# Design review: a nanobody against vaccinia nucleoside triphosphatase I

The target is the helicase ATP-binding domain of nucleoside triphosphatase I from vaccinia virus. The site combines a strand that offers backbone hydrogen bonds with neighbouring helices bearing hydrophobic and charged side chains. All structures and outcomes here are computed, and none is measured.

Target sequence: FLGLDSMHSLLLFHETGVGKTMTTVYILKHLKDIYTNWAIILLVKKALIEDPWMNTILRYAPEITKDCIFINYDDQNFRNKFFTNIKTINSKSRICVIIDECHNFISKSLIKEDGKIRPTRSVYNFLSKTIALKNHKMICLSATPIVNSVQEFTMLVNLLRPG

Starting nanobody: EVKLVESGGGLVQPGGSLRLSCAASGGIFGFSAMGWYRQTPGKQRDLVADISSGGRTNYGDSVKGRFTISRDNTKNTVYLQMNSLKPEDTAVYYCARSKSGRLAIDESLYNYWGQGTQVTVSS

A model of the two together, with the target as the first chain:
């Protein structure tokens, strides 16, 4: 279904476990058959990069490792690392963005106690305005379908809307 | 903990050959893009070559046709075969490793670095 031109984003909701990772890797494996020139950007917390993500990819879809870019969205240099990686991607390439525990990513993008714009907000704006509105794919994973506020829910919907 | 140890540097005459090795430990080597950079005193590091987890390679313009990067995932090792060496190739050569499998090309995207090995091309 994500292989169809009319489908740009997907929310995968599962209770905790490896089912979301496996489903995502299976989808990516099938998208590889459609896209010959692409990059996969995985926004994942550091503790989850090797297990489950790298291990599941190596076991079930080792052929996509060369297309993967892992970025820890809790990294204090997250904004700079994200945009540096974007610059390495050919402008004609398709981009598939995976956001693991996307409710956490959205929460970090919204709230700044001192009123300053968080680095994750800059990336959220790019994703919602550039990636979501172009012929790219986005897969958001969450164990929790309801976020802490109406504003966080609106931000999630804006990521998932087809362009 | 990821650790990178370079070896194979030394003194060689112009026109000679050297093979550098970089032994990697820690992390998942088969997922990582690997690279070789070099630096002369007072200059920035320059890309020599990098190689994706899938084996796709990229080379700096000054070494194309003379140097070959390769990897052996069973030994967790990346190699740089350097042929037709010139005095301009004299530098400290650094092994670099990315958390990602895609070619980084940009120095800032390599997460881990070795201590370097000296290559000197001189008569």
């Amino acid at each position: 279904f994500l292989g169809l031109d009319s489908m740009h984003s997907l929310l995968l909701f599962h209770e905790t476990g490896v089912g979301k990772t496996m489903t995502t890797v299976y989808i990516l494996k099938h998208l590889k058959d459609i896209y010959t020139n692409w990059a996969i950007i995985l926004l994942v917390k550091k503790a989850l990069i090797e297990d489950p993500w790298m291990n599941t990819i190596l076991r079930y879809a080792p052929e996509i490792t060369k297309d993967c870019i892992f970025i820890n969205y809790d990294d204090q240099n997250f904004r700079n690392k994200f945009f540096t990686n974007i610059k390495t991607i050919n402008s004609k390439s398709r981009i598939c963005v995976i956001i693991d525990e996307c409710h956490n990513f959205i929460s970090k993008s919204l709230i700044k106690e001192d009123g300053k714009i968080r680095p994750t907000r800059s990336v959220y704006n790019f994703l919602s305005k550039t990636i979501a509105l172009k012929n790219h794919k986005m897969i958001c994973l969450s164990a929790t379908p309801i976020v802490n506020s109406v504003q966080e829910f609106t931000m999630l919907v804006n990521l998932l809307r087809p362009g | 903990e990821v650790k990178l140890v370079e070896s194979g540097g030394g003194l060689v005459q112009p026109g000679g050959s050297l093979r550098l090795s970089c032994a990697a430990s820690g992390g998942i080597f088969g997922f990582s893009a690997m690279g070789w950079y070099r630096q002369t005193p007072g200059k920035q590091r320059d890309l020599v070559a990098d190689i994706s987890s899938g084996g796709r390679t990229n080379y700096g313009d000054s070494v194309k046709g003379r140097f070959t990067i390769s990897r052996d995932n069973t030994k967790n090792t990346v190699y740089l075969q350097m042929n037709s060496l010139k005095p301009e190739d004299t530098a400290v050569y650094y092994c670099a490793r990315s958390k990602s499998g895609r070619l980084a090309i940009d120095e800032s995207l390599y997460n881990y670095w070795g201590q370097g090995t000296q290559v000197t091309v001189s008569s």

Numbering is sequential along each chain, with no antibody scheme applied. At the start, the binder's CDR3 residues S100 to R102 run along target strand C68 to F70. In CDR1, F31 sits among target M54, I57, L58, T65, C68 and F70. In CDR2, S53 hydrogen-bonds to target T65 and the K66 backbone.

Every replacement is in the binder. Each mutant is built on and compared with the baseline, the best design so far.

## 1. I105P

I105, in CDR3, has no stable contact with the target. The mutant is a poorer predicted binder and is dropped. It cannot be placed reliably on the target, so contacts give no explanation, though proline may restrict the loop's shape.

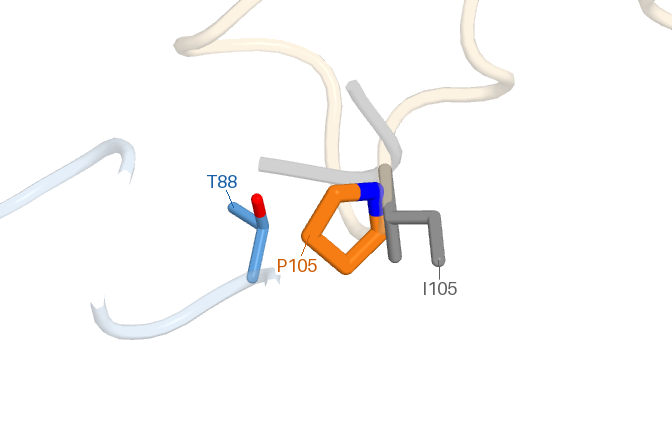
I105P near target T88, with the old side chain gray, the new one orange and target residues blue. In every panel, a dashed line is a polar contact in that particular model; the text follows the consensus of the predictions, so the two can differ.

## 2. K99Y

K99, in CDR3, holds its positive charge close to target K46. Tyrosine makes a better predicted binder, which becomes the baseline. Y99 rests against target I49, so the gain probably comes from relieving repulsion while adding hydrophobic contact.

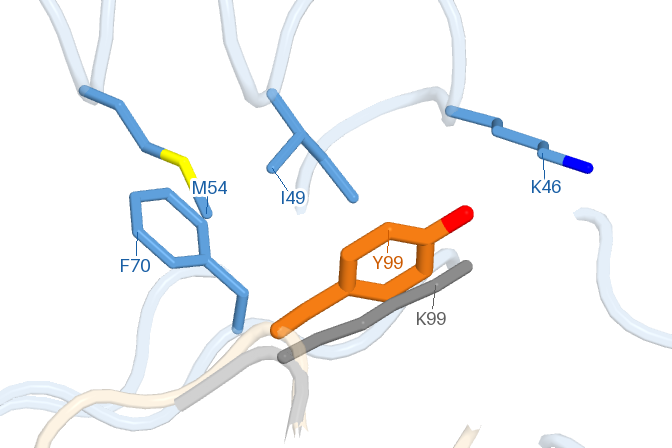
K99Y with target K46, I49, M54 and F70.

## 3. G30R and N111D

G30 in CDR1 makes no lasting contact, and N111 in CDR3 only grazes target K81. This mutant is a better predicted binder, and both replacements join K99Y in the baseline. R30 lies against target L58, while D111 forms a salt bridge with K81. Added packing and charge pairing are each plausible causes, but neither replacement is tested alone.

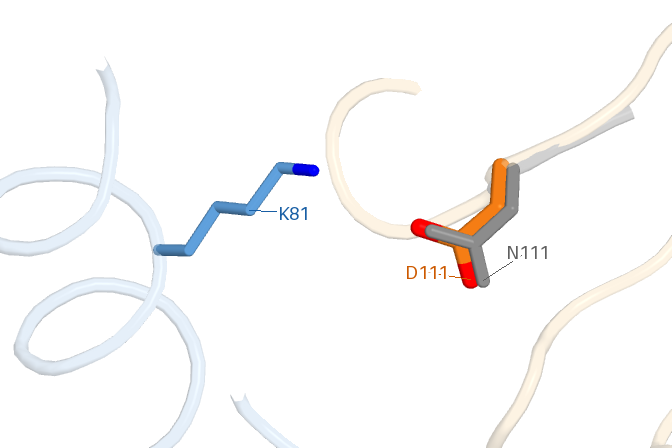
N111D with target K81.

## 4. S100R and R102Q

In CDR3, S100 contacts target I69 and hydrogen-bonds to the F70 backbone. R102 lies against target D67, I69 and I89, pairs backbone to backbone with C68, and hydrogen-bonds to T88.

The result is a far poorer predicted binder, and the baseline stands. R100 keeps I69 and bonds to target N85 and T88 instead of F70, while Q102 merely brushes K66 and D67. Binder S53 loses its hydrogen bonds. New contacts, including a backbone bond from binder Y99 to F70, apparently cannot make up for these losses.

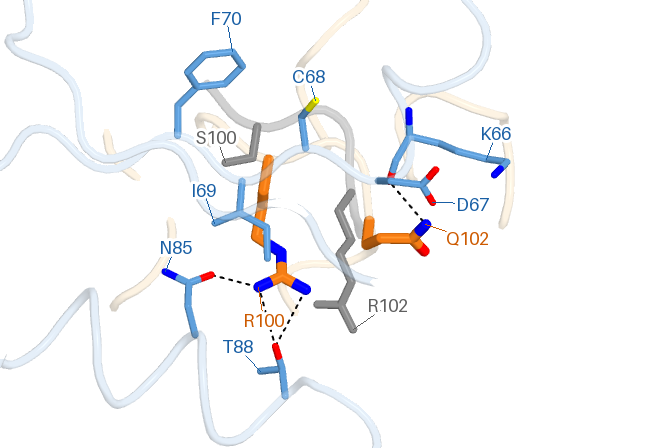
S100R and R102Q with target K66 to F70, N85 and T88.

## 5. S100W and S108Q

S100 sits against the target strand at I69 and F70, while S108, also in CDR3, skims target K81 and T84. Replacing both gives a much poorer predicted binder, which is set aside. No dependable pose emerges. Tryptophan may be too bulky beside the strand, but S108Q could also contribute.

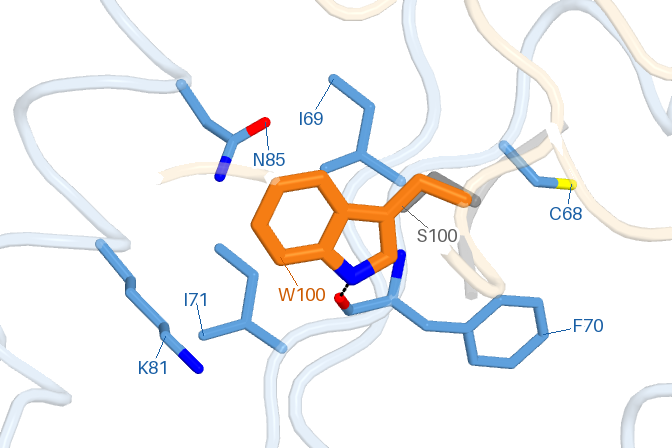
S100W with target C68 to I71, K81 and N85.

## 6. G54D

G54, in CDR2, has only glancing contact with target K66. Predicted binding is essentially unchanged, so the baseline keeps glycine. D54 leans on K66 without forming a salt bridge, and binder L109 reaches target K81. Such contacts with flexible lysines may be worth little.

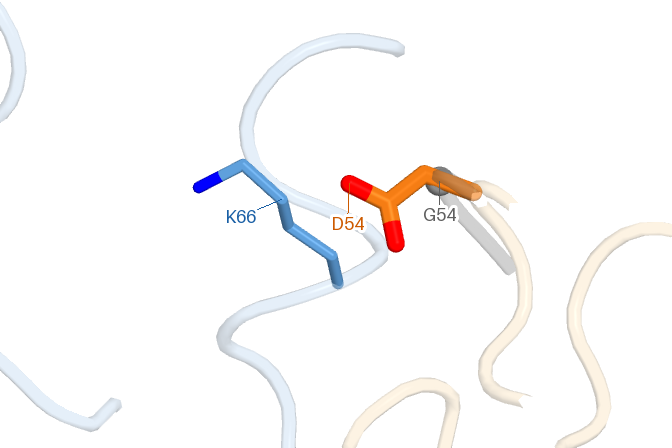
G54D with target K66.

## 7. S100R and R102L

S100 and R102 both contact target I69, and R102 also reaches D67, C68, T88 and I89. The mutant is a poorer predicted binder and is not kept. R100 again bonds to target N85 and T88, L102 retains only I69, and binder S53 loses its bonds. The setback is smaller than in mutant 4, which differs only at 102, suggesting that leucine preserves useful hydrophobic packing that glutamine lacks.

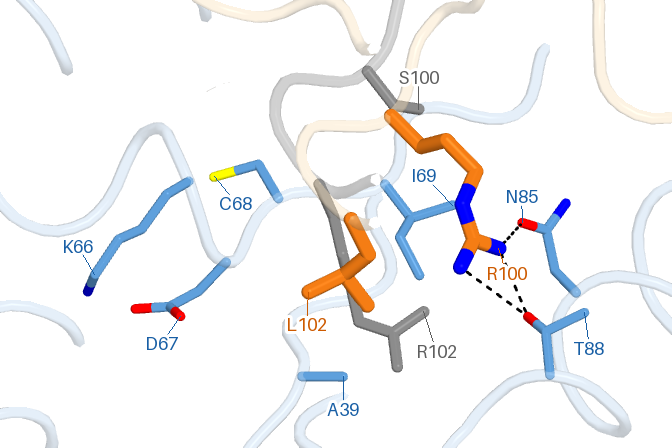
S100R and R102L with target A39, K66 to I69, N85 and T88.

## 8. S100P and Y112H

S100 hydrogen-bonds to the target's F70 backbone, and Y112, at the end of CDR3, lightly touches target K46. A far poorer predicted binder results, leaving the baseline in place. Its pose is too uncertain to interpret. Proline lacks both serine's hydroxyl and a backbone NH, which could matter beside a strand, although Y112H may share responsibility.

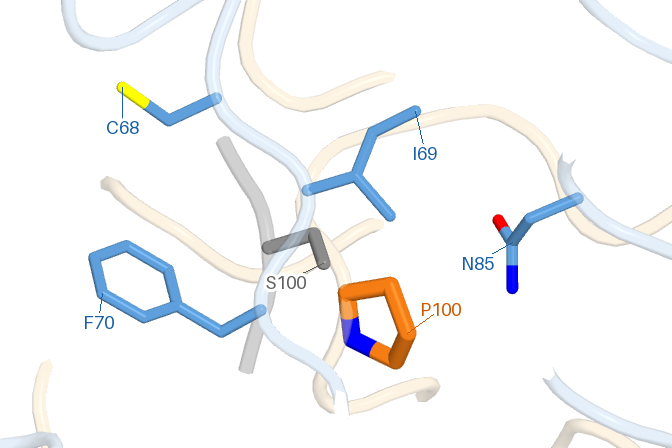
S100P with target C68, I69, F70 and N85.

## 9. G54D and Y99W

G54 grazes target K66, and in the current baseline Y99 rests on target K46, I49 and M54. The mutant is about as good a predicted binder as the baseline, which is retained. D54 meets K66 as before, and W99 adds target E50 to tyrosine's contacts. Since G54D alone is also neutral, position 99 seems to accept either aromatic side chain.

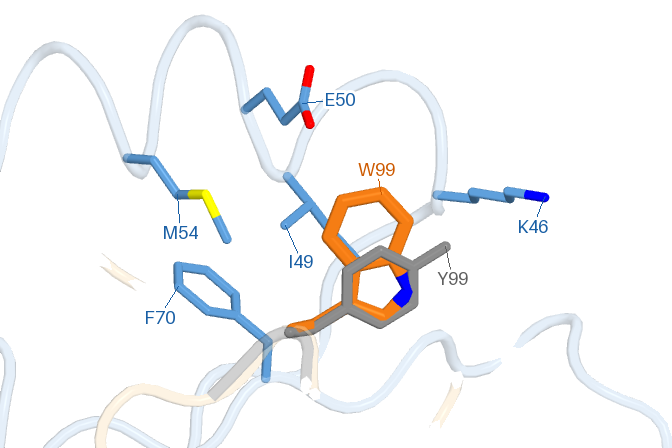
Y99W with target K46, I49, E50, M54 and F70.

## 10. I105P

I105 still has no stable target contact in the current baseline. Here proline yields a far poorer predicted binder and is again dropped. P105 meets target T84 and T88, but binder S100 loses its packing with I69, and S53 its hydrogen bonds. Together with mutant 1, this suggests that position 105 matters through the shape of CDR3.

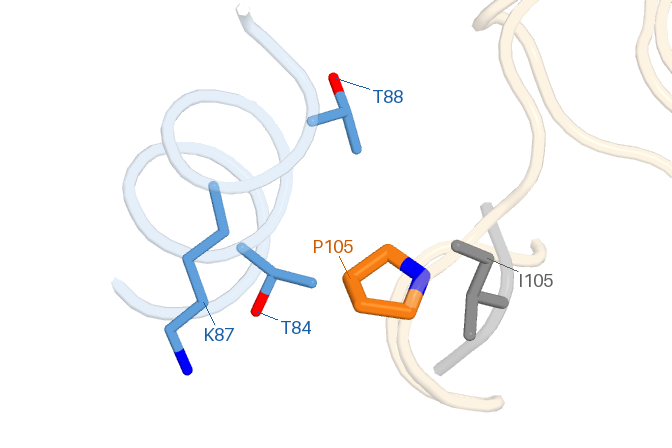
I105P with target T84, K87 and T88, the old binder overlaid on the new pose.

## 11. S100T and L109A

S100 engages target I69 and F70, while L109, further along CDR3, lies on the target helix at T84 and N85. The pair makes a much poorer predicted binder, and neither is kept. T100 holds I69 but loses the F70 bond, and A109 makes no lasting contact. Binder G101 loses its backbone bond to target C68, and S53 also loses its bonds. Weakened contact with the strand, the helix or both could be the cause.

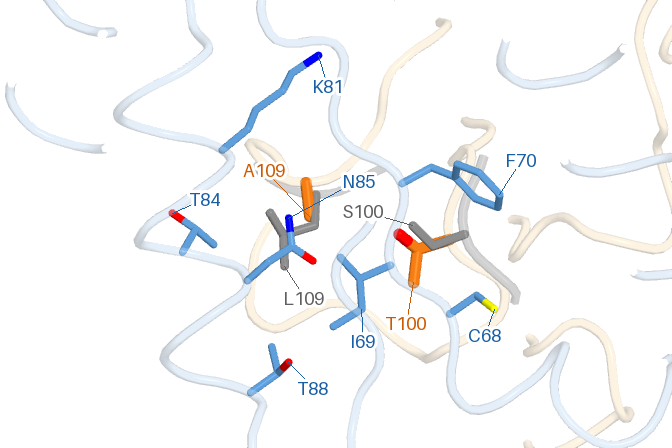
S100T and L109A with target C68 to F70, K81, T84, N85 and T88.

## 12. L109V

L109 spans target T84 and N85. With valine, the design is a far poorer predicted binder, so leucine stays. V109 reaches only T84, binder S100 comes off target I69, and the S53 bonds disappear. The shorter, β-branched side chain probably changes how the binder seats against the helix.

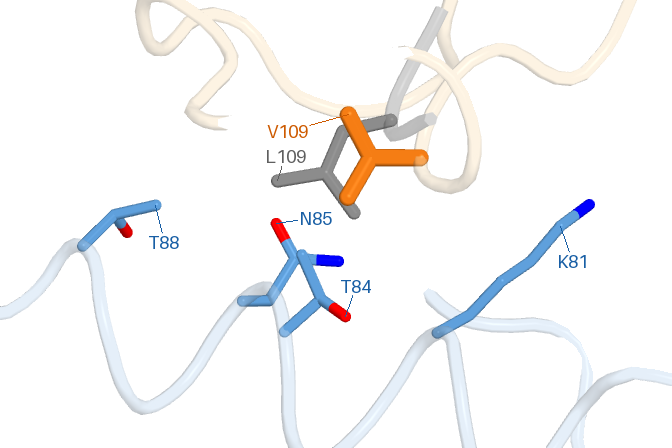
L109V with target K81, T84, N85 and T88.

## 13. A104P

A104, in CDR3, just brushes target T88. This mutant is a much poorer predicted binder and is discarded. P104 has no stable contact, binder R102 loses its backbone pairing with target C68, and S53 loses its bonds. Proline likely distorts the loop, at a cost that a new salt bridge from binder R97 to target E50 does not offset.

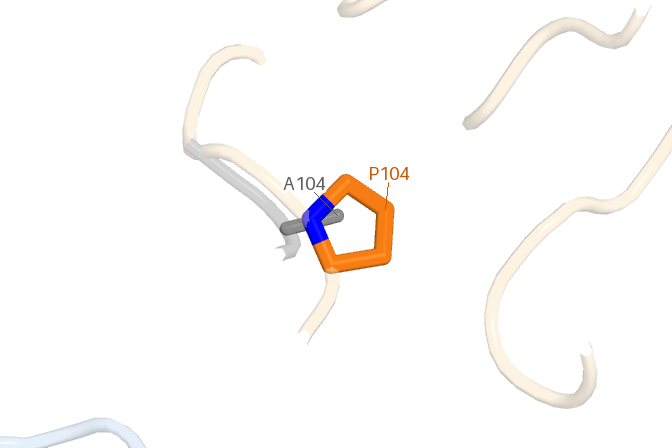
A104P, with no target residue near enough to draw.

## 14. G54R and R102S

G54 skims target K66, while R102 links the target strand to T88 and I89. The baseline stands, as the mutant is a far poorer predicted binder. R54 contacts K66 and forms a salt bridge with target D67, but S102 only grazes N85 and T88. The binder shifts, losing the S53 bonds and bringing its D111 near the like-charged target D75. Loss of R102 would fit mutants 4 and 7 as a cause, though G54R may also drive the shift.

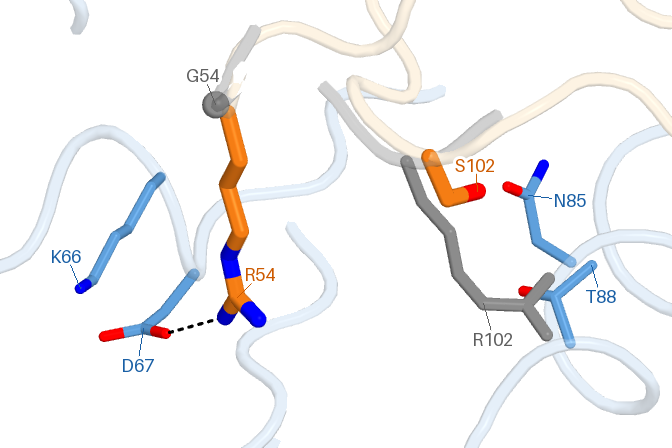
G54R and R102S with target K66, D67, N85 and T88, the old binder overlaid on the new pose.

## 15. L109A

L109, which rests on target T84 and N85, is here the only residue replaced. Alanine gives a far poorer predicted binder and is not adopted. A109 scarcely reaches T84, binder S100 loses its bond to target F70, and the S53 bonds go too. L109A could therefore account for mutant 11 by itself. As with valine, the likely problem is insufficient reach.

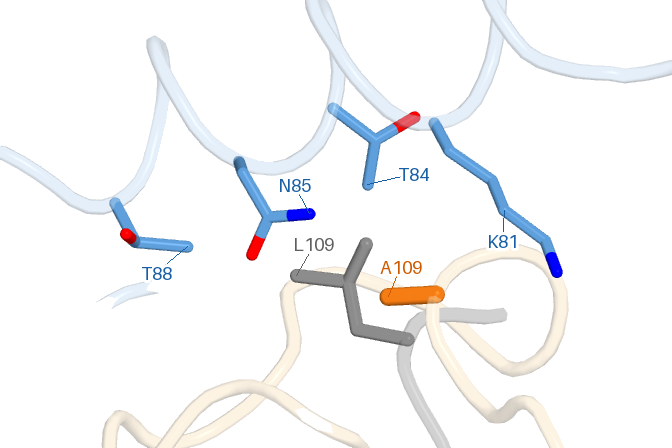
L109A with target K81, T84, N85 and T88.

## The resulting design

The best design is mutant 3, carrying G30R, K99Y and N111D. It is a far better predicted binder than the start, with moderate confidence in the modelled interface.

Final sequence: EVKLVESGGGLVQPGGSLRLSCAASGGIFRFSAMGWYRQTPGKQRDLVADISSGGRTNYGDSVKGRFTISRDNTKNTVYLQMNSLKPEDTAVYYCARSYSGRLAIDESLYDYWGQGTQVTVSS

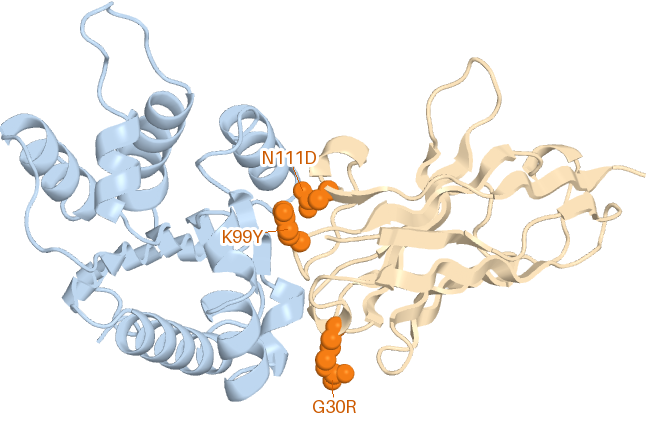
The final complex, with the target pale blue, the binder pale orange and side chains that differ from the start as orange spheres.

## What this target wants from a binder

The predictions favor a CDR3 that follows target strand C68 to F70, with small, polar S100, backbone pairing through G101 and R102, and the long R102 side chain reaching T88 and I89. Every mutant altering 100 or 102 fares worse, though none isolates either position. Binder L109 appears to need leucine's length to cover target T84 and N85.

They also favor an aromatic residue over lysine at 99, beside target K46 and I49. R30 against target L58 and an acidic D111 opposite K81 help when introduced together. Binder F31 occupies the hydrophobic patch around target M54, but is never varied.

Avoid proline at 104 or 105 and shorter side chains at 109. Watch the hydrogen bonds from binder S53 to target T65 and K66, which vanish in every poorer mutant with an interpretable pose. In these predictions, new contacts do not pay when they come at the expense of the established ones.